The target, a DUF11 domain-containing protein from Sphingorhabdus: MISKIKYILASAAVFAAMTSAHAASVELNSKIFVEKTTYLPNGTKRTTLEAPKTILPGDNLVFVVNYKNIEAKAANNIIITNPLPNAVNFVETHDGTEIVSVDGGRMWGKLSSLTVRKPDGTYRPALAGDVTHLRWKLNKSIGAGAGGKLIFRGSVK

The starting design, a 77-residue minibinder: MEENILEIVLQLVLSEAFTLFLKLSEKKGFPLEPEESIKVKDGKRVDYKSTFKFGDKKITFEYKNISLEKYKELVKK

The predicted pose of the binder on its target:
Amino acid sequence: MISKIKYILASAAVFAAMTSAHAASVELNSKIFVEKTTYLPNGTKRTTLEAPKTILPGDNLVFVVNYKNIEAKAANNIIITNPLPNAVNFVETHDGTEIVSVDGGRMWGKLSSLTVRKPDGTYRPALAGDVTHLRWKLNKSIGAGAGGKLIFRGSVK
Amino acid sequence: MEENILEIVLQLVLSEAFTLFLKLSEKKGFPLEPEESIKVKDGKRVDYKSTFKFGDKKITFEYKNISLEKYKELVKK
Repeated sequence: MISKIKYILASAAVFAAMTSAHAASVELNSKIFVEKTTYLPNGTKRTTLEAPKTILPGDNLVFVVNYKNIEAKAANNIIITNPLPNAVNFVETHDGTEIVSVDGGRMWGKLSSLTVRKPDGTYRPALAGDVTHLRWKLNKSIGAGAGGKLIFRGSVK
Repeated sequence: MEENILEIVLQLVLSEAFTLFLKLSEKKGFPLEPEESIKVKDGKRVDYKSTFKFGDKKITFEYKNISLEKYKELVKK
């Protein structure tokens, strides 16, 4: 375990790009919840978000990323990139600004516009199960001390 | 208006460590509560913390006030 944890820490790839002018300061916090579906005595379906207990294959996870501009001035053109855990299939997000990658972060676009190269050299449409990364381009100005939430769903493999 | 682009990438360590700890949680029946935070200051300095709670135990990975270049080296591969 310890050696694999050290390897995992060393193998992750991150970069930040800044073009011109003022350096921005941003804080992100990421948490995971389990989506639970229960049936009331009258048969009505109820869905709640709970802290994880034991996570099993097939469980629905909800990923919540909170972001905050911690500078005293507005921040613009913030890009948030979230690699998916290897154990999780992407399901959906509905924030309207997400783009995805199905090739480890090389090409980005709406899932519906992407393709995957098959071993025989031909292409097929990309599916949610092919998604490796999510990206949000925050197009509006984020005021000083302001923030928001980005939410996506995945299923445990 | 000048263009300021700051790309912040959530750590792949969470995704890899999450996979390993997910499997341990499944086999051992321990609750798993992962959490990650990243603070980027002045586009140059990074505070990183991730926490994995297993019932009453906690494992924390933390880097304080490291350079962005050092952060990228630690997570690259």

The site centred on two target strands. The binder's first strand paired with target Asn77 to Thr81, and its second with target Val26 to Ser30. Its first helix lay over target Ile32, Ile55 and Pro85. All structures and binding outcomes here were computed, not measured.

## Step 1: I38F/K39I

I38F/K39I was predicted to be deleterious. In the binder's second strand, Ile38 had paired with the backbone of target Leu28, and Lys39 had rested on target Ile70. The variant could not be placed reliably, so the cause remained unclear.

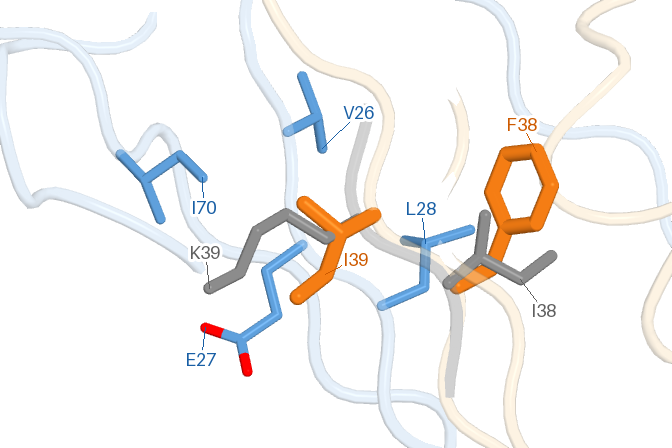
I38F/K39I near target Leu28 and Ile70, with old side chains gray, new ones orange and target residues blue. Each close-up shows one of several predicted models, with close polar atoms joined by dashes; the text follows the consensus of the predictions, so the two can differ.

## Step 2: E3Y/L6T/F18I/P31W

Predicted affinity fell with E3Y/L6T/F18I/P31W. Binder Thr6 lacked leucine's backbone bond to target Asn77, and Ile18 only grazed target Pro85, where phenylalanine had also covered Ile32 and Val88. The binder shifted, and these losses probably outweighed Trp31's new contact with target Pro52.

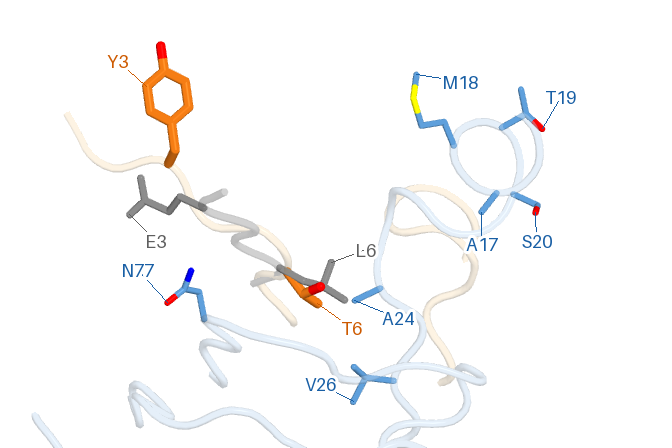
L6T and E3Y near target Ala24, Val26 and Asn77.

## Step 3: L22I/E36H

The L22I/E36H variant was predicted to bind more weakly. Binder Ile22 added target Val156 to its contacts, and His36 kept the backbone bond to target Ser30. However, the binder moved and lost contacts with target Thr54 and Pro57, which new hydrogen bonds elsewhere apparently did not offset.

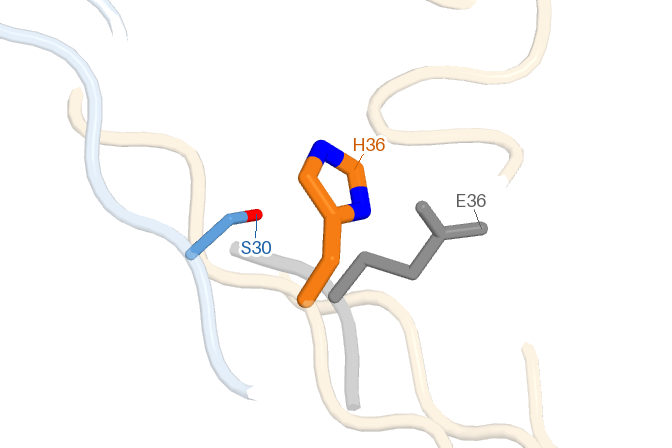
E36H beside target Ser30.

## Step 4: D42G/K77R

D42G/K77R was predicted to be strongly deleterious, and no dependable complex emerged. Binder Asp42 had bonded to target Ser25 through its backbone, while Lys77 was peripheral. Glycine removed a like charge near target Glu71 but may have made the loop too flexible.

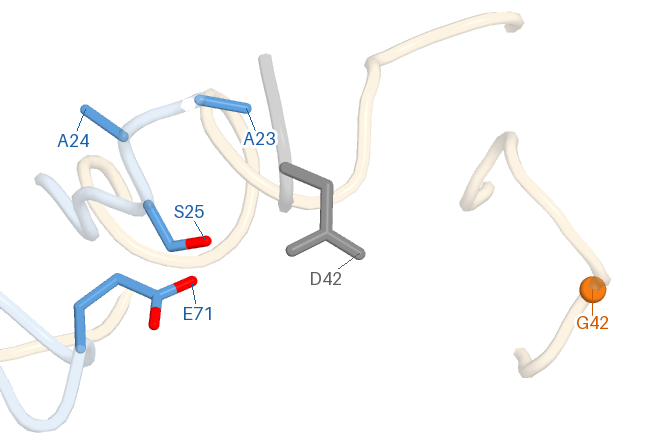
D42G overlaid on the earlier pose, near target Ser25 and Glu71.

## Step 5: L32F/K76R

Predicted affinity rose with L32F/K76R, which became the working design. Binder Phe32 kept the backbone bond to target Lys53 and added hydrophobic packing against Ile55. As the pose adjusted, binder Leu12 reached target Phe63. Arg76 made no lasting contact, so the ring was the likelier contributor.

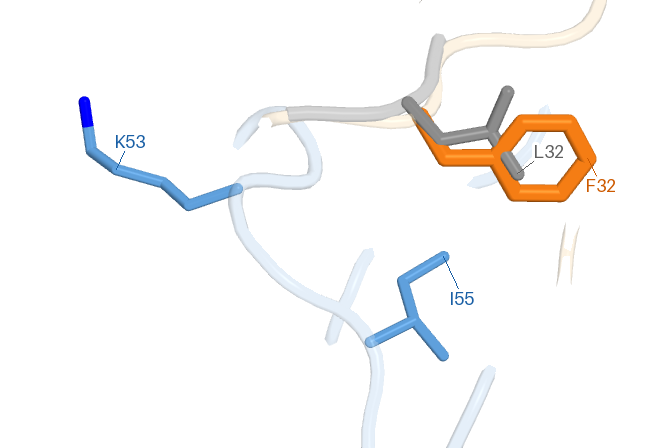
L32F beside target Lys53 and Ile55.

## Step 6: L10F/K39R

L10F/K39R lowered predicted affinity. Binder Phe10 added contacts with target Asn29 and Ser30, and Arg39 formed a salt bridge with target Glu27. But binder Leu12 left target Ile32 and Phe63, and Phe32 lost its backbone bond. The bulkier ring at position 10 may have displaced its neighbours.

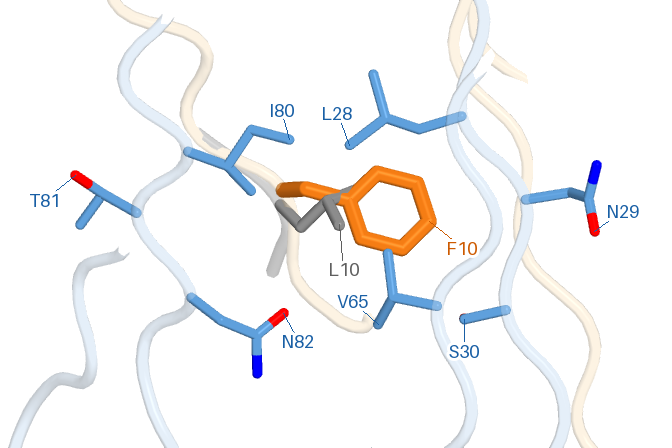
L10F among target Leu28, Asn29, Ser30 and Val65.

## Step 7: I5F/K39E

Weaker binding was predicted for I5F/K39E. Binder Phe5 stayed on target Ile79 and also reached Asn77. Glu39 still lay against target Ile70 but put a negative charge beside target Glu27, making repulsion a plausible cause.

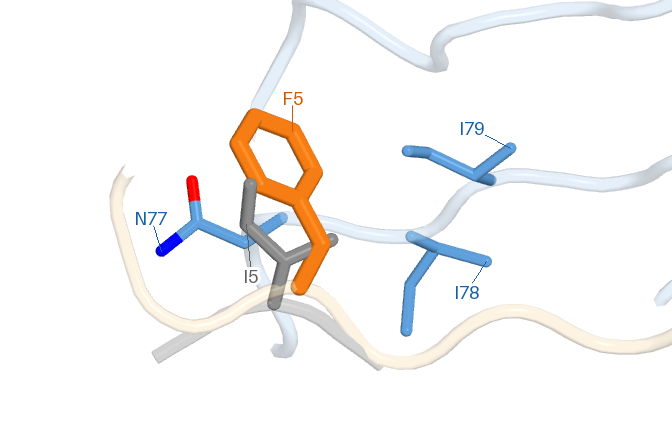
I5F beside target Asn77 and Ile79.

## Step 8: E7L/L10M/F32D/K41M

Predicted affinity fell sharply with E7L/L10M/F32D/K41M. Binder Leu7 could not reproduce glutamate's bonds to target Thr81 and Arg135. Met10 lost the backbone pairing with target Thr81, and Asp32 lost both its pairing with target Lys53 and the packing on Ile55. The pose shifted, with several anchors disrupted at once.

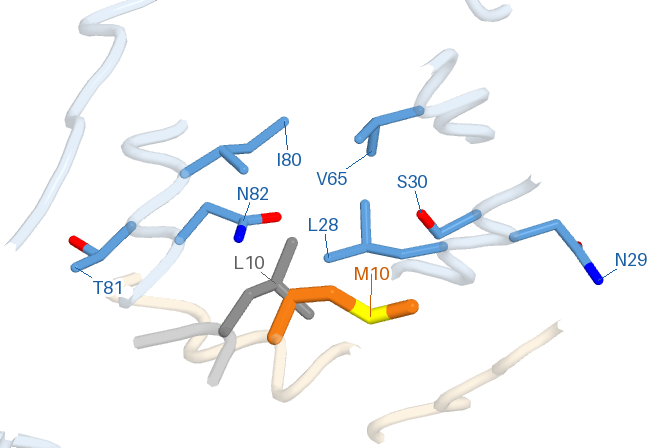
L10M among target Leu28, Ser30, Val65 and Thr81.

## Step 9: L10I/S15K/F32L/V40T

L10I/S15K/F32L/V40T was predicted to bind far more weakly. The replaced binder residues had hydrogen-bonded to target Thr81, Asn86, Lys53 and Val26, respectively. Without a trustworthy pose, no single change could be blamed.

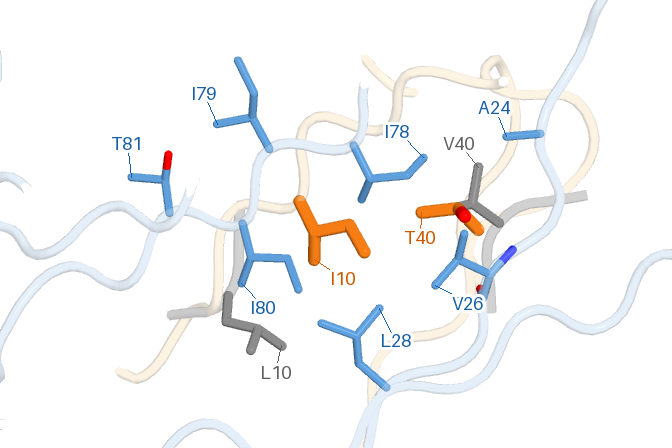
L10I and V40T overlaid on the earlier pose, near target Val26, Leu28 and Thr81.

## Step 10: L10I/T19N/E36S

L10I/T19N/E36S was predicted to be beneficial and was carried forward. Binder Ile10 kept leucine's contacts and added target Ser30 and Asn82, suggesting that its branched shape suited this patch. Asn19 hydrogen-bonded to the backbone of target Ala87, and Ser36 preserved the strand pairing. None was tested alone, but L10I now looked an unlikely culprit in step 9.

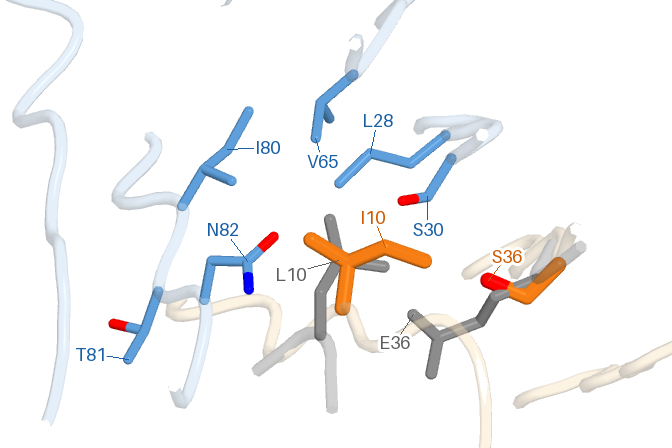
L10I and E36S near target Leu28, Ser30, Val65 and Asn82.

## Step 11: E2N/V13L/L14F/S37Y

E2N/V13L/L14F/S37Y was predicted to bind more tightly and became the working design. Binder Ser37 had only brushed the target, whereas the longer tyrosine both packed against target Glu27 and hydrogen-bonded to it. The other changes made no persistent contact, so Tyr37 was the likeliest source of the gain.

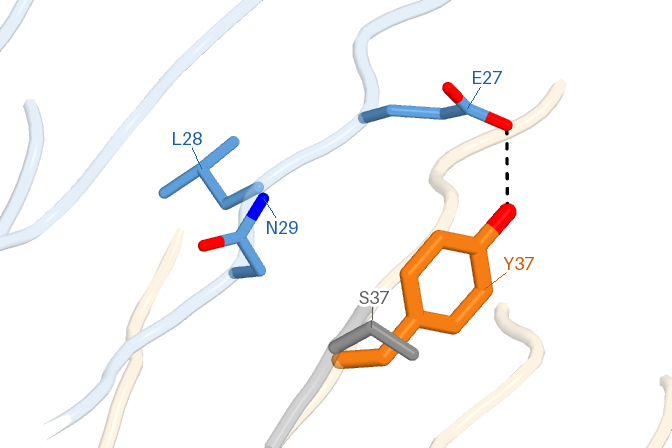
S37Y beside target Glu27, Leu28 and Asn29.

## Step 12: Q11P/S15A/S25L

Q11P/S15A/S25L cut predicted affinity steeply. Binder Leu25 settled on target Ile55, but Pro11 lost contact with target Pro83, and Ala15 lacked a hydroxyl to bond with target Asn86. Binder Ile10 and Leu12 also lost packing, perhaps because proline distorted the backbone between them.

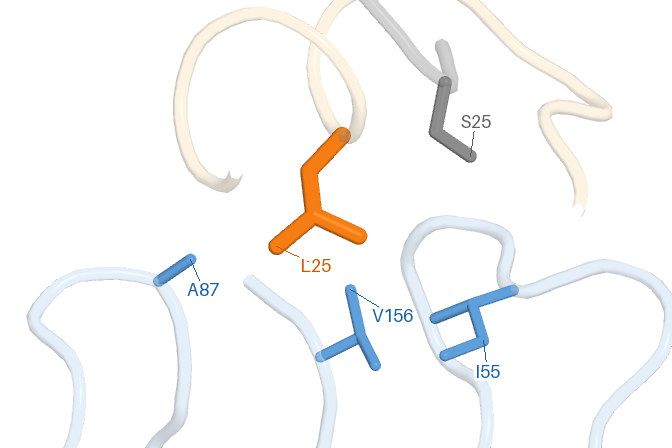
S25L near target Ile55, Ala87 and Val156, with the old binder overlaid on the new pose.

## Step 13: E3D/L12R/I38V/V40T

Much weaker binding was predicted for E3D/L12R/I38V/V40T, which had no reliable placement. Binder Leu12 had nestled against target Ser30, Lys31, Ile32 and Phe63, probably a poor spot for charged arginine. The changes at binder Ile38 and Val40, both paired with the target strand, may also have contributed.

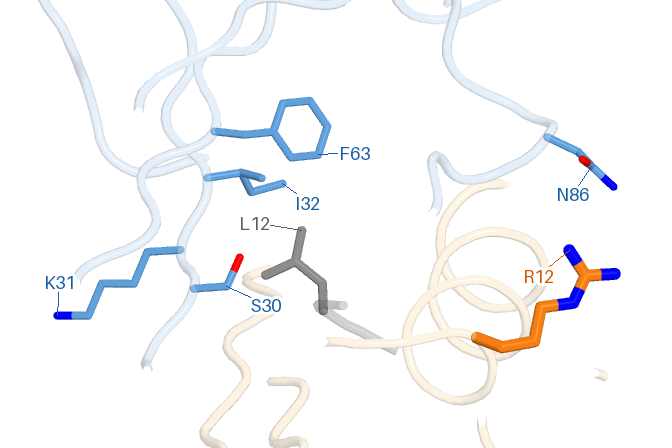
L12R overlaid on the earlier pose, near target Lys31, Ile32 and Phe63.

## Step 14: N4K/P34I

N4K/P34I was predicted to be highly deleterious. Binder Lys4 touched target Ser20 in place of asparagine's backbone bond to Asn77, and Ile34 only skimmed target Ile32, where proline had packed. Binder Phe32 also lost its pairing with target Lys53, so the proline may have helped shape this stretch.

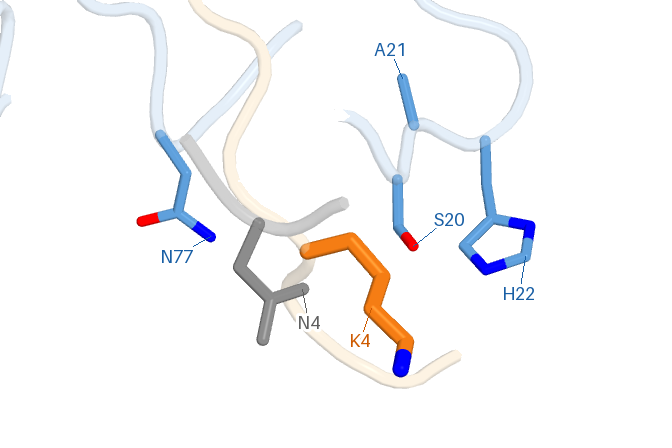
N4K near target Ser20 and Asn77.

## Step 15: S15A/F18I

With S15A/F18I, predicted affinity dropped heavily. Binder Ala15 lost the bond to target Asn86, and Ile18 reached target Pro85 but not Val88. The pose shifted, and binder Leu12 came off target Ile32 and Phe63. As in step 2, isoleucine seemed too small to replace the ring.

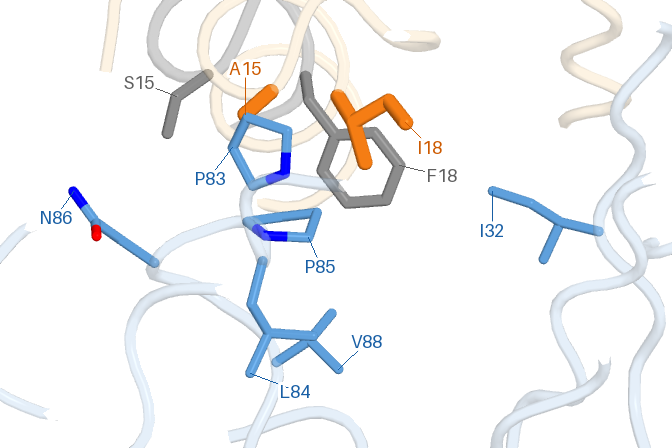
F18I and S15A near target Pro85, Asn86 and Val88.

## Step 16: F18N/E26L/E35L/K39L

F18N/E26L/E35L/K39L was predicted to bind much more weakly, and its position was uncertain. It removed the binder's Phe18 ring and Glu35's salt bridge to target Lys31. It also replaced binder Glu26, which had lain against target Leu56 and Pro57, and Lys39, beside target Glu27. Any of these could have mattered.

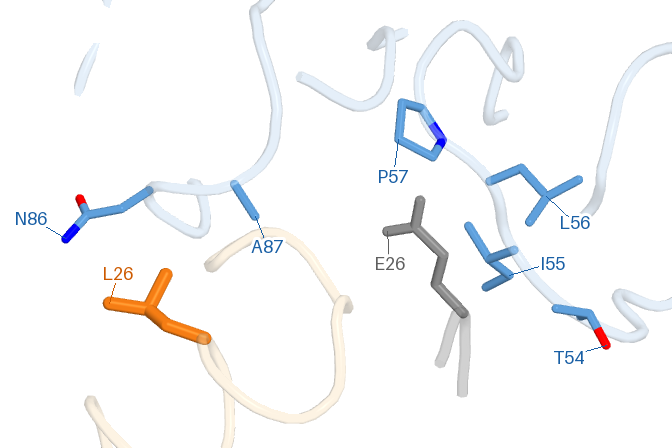
E26L overlaid on the earlier pose, near target Leu56 and Pro57.

## Step 17: L6Q/E7N/Q11N/P31A

A large fall in predicted affinity followed L6Q/E7N/Q11N/P31A. Binder Gln6 kept its strand pairing but no longer packed against target Ile78. Neutral Asn7 lost the salt bridge to target Arg135, and the shorter Asn11 missed target Pro83. Backbone pairing apparently needed support from the side chains.

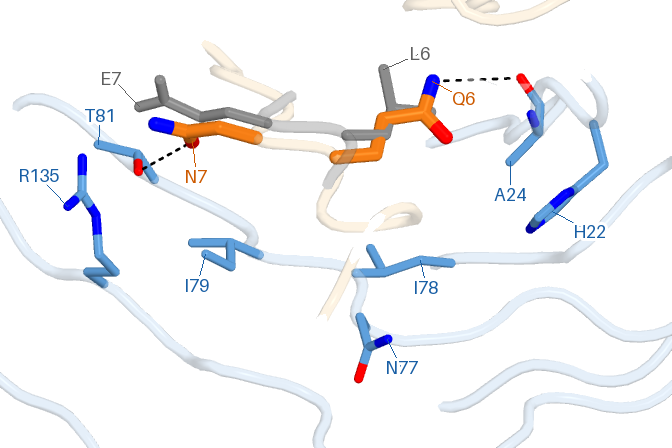
L6Q and E7N near target Ile78, Thr81 and Arg135.

## Step 18: E3S/E26D/V40M

E3S/E26D/V40M was predicted to be very deleterious. The shorter binder Asp26 scarcely reached target Leu56 and Pro57, while Met40 kept its backbone bond to target Val26. Packing rearranged elsewhere, with binder Leu12 losing target Lys31 and Ile32, so the cost may have been partly indirect.

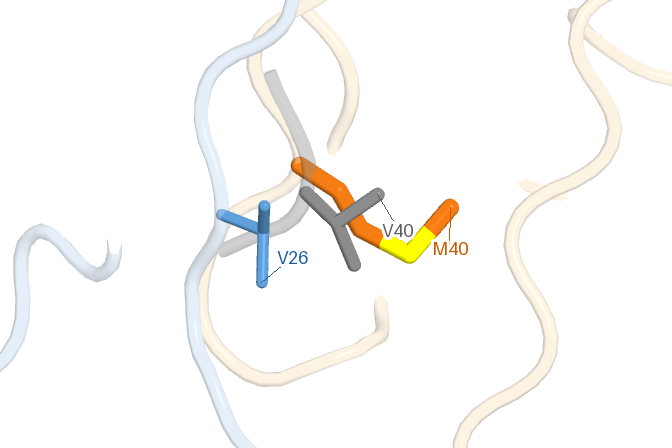
V40M beside target Val26.

## Step 19: L12R/P31V/D42Q

Predicted affinity plunged with L12R/P31V/D42Q, and no credible pose was found. Binder Pro31 had rested on target Lys53, and Asp42 had bonded to target Ala24 and Ser25. The change shared with step 13 was L12R, again suggesting that a charge did not suit the patch around target Phe63.

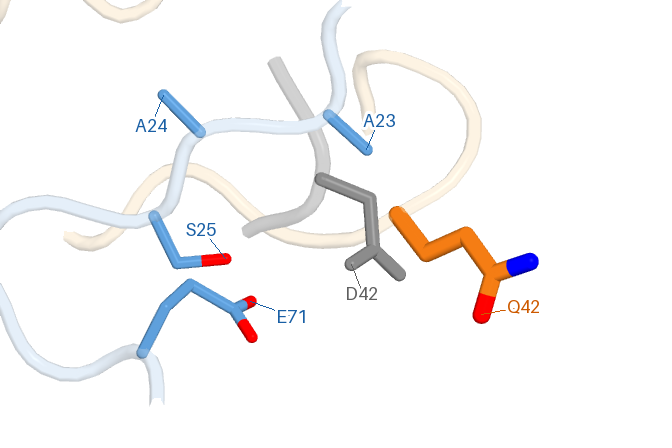
D42Q overlaid on the earlier pose, near target Ala24, Ser25 and Glu71.

## The resulting design

The best design overall came from step 11: MNENILEIVIQLLFSEAFNLFLKLSEKKGFPFEPESYIKVKDGKRVDYKSTFKFGDKKITFEYKNISLEKYKELVRK

It combined L32F/K76R, L10I/T19N/E36S and E2N/V13L/L14F/S37Y. It was predicted to bind far more tightly than the start, with a confidently modelled interface.

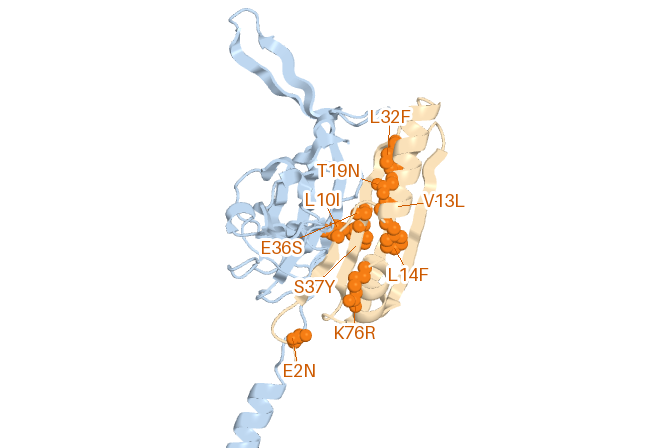
The final complex, with the target pale blue, the binder pale orange and side chains that differ from the start as orange spheres.

## What this target wants

The predictions favored two binder strands paired with the target's backbone and supported by matching side chains. In the first, that meant hydrophobic Leu6, Ile8 and Ile10, plus acidic Glu7 facing target Arg135. In the second, it meant aromatic Phe32, rigid Pro34, acidic Glu35 opposite target Lys31, and Tyr37 and Lys39 beside target Glu27.

Between the strands, they favored hydrophobic Leu12 against target Ile32 and Phe63, and aromatic Phe18 over target Pro85 and Val88. Polar Ser15 and Asn19 bonded to the target's backbone, and Glu26 was long enough to reach target Leu56 and Pro57.

They disfavored variants with arginine at binder position 12, smaller residues at 18, alanine at 15, no charge at 7, or replacements for Lys39, Val40 or Asp42. Because the changes always came in groups, each of these preferences remains an inference.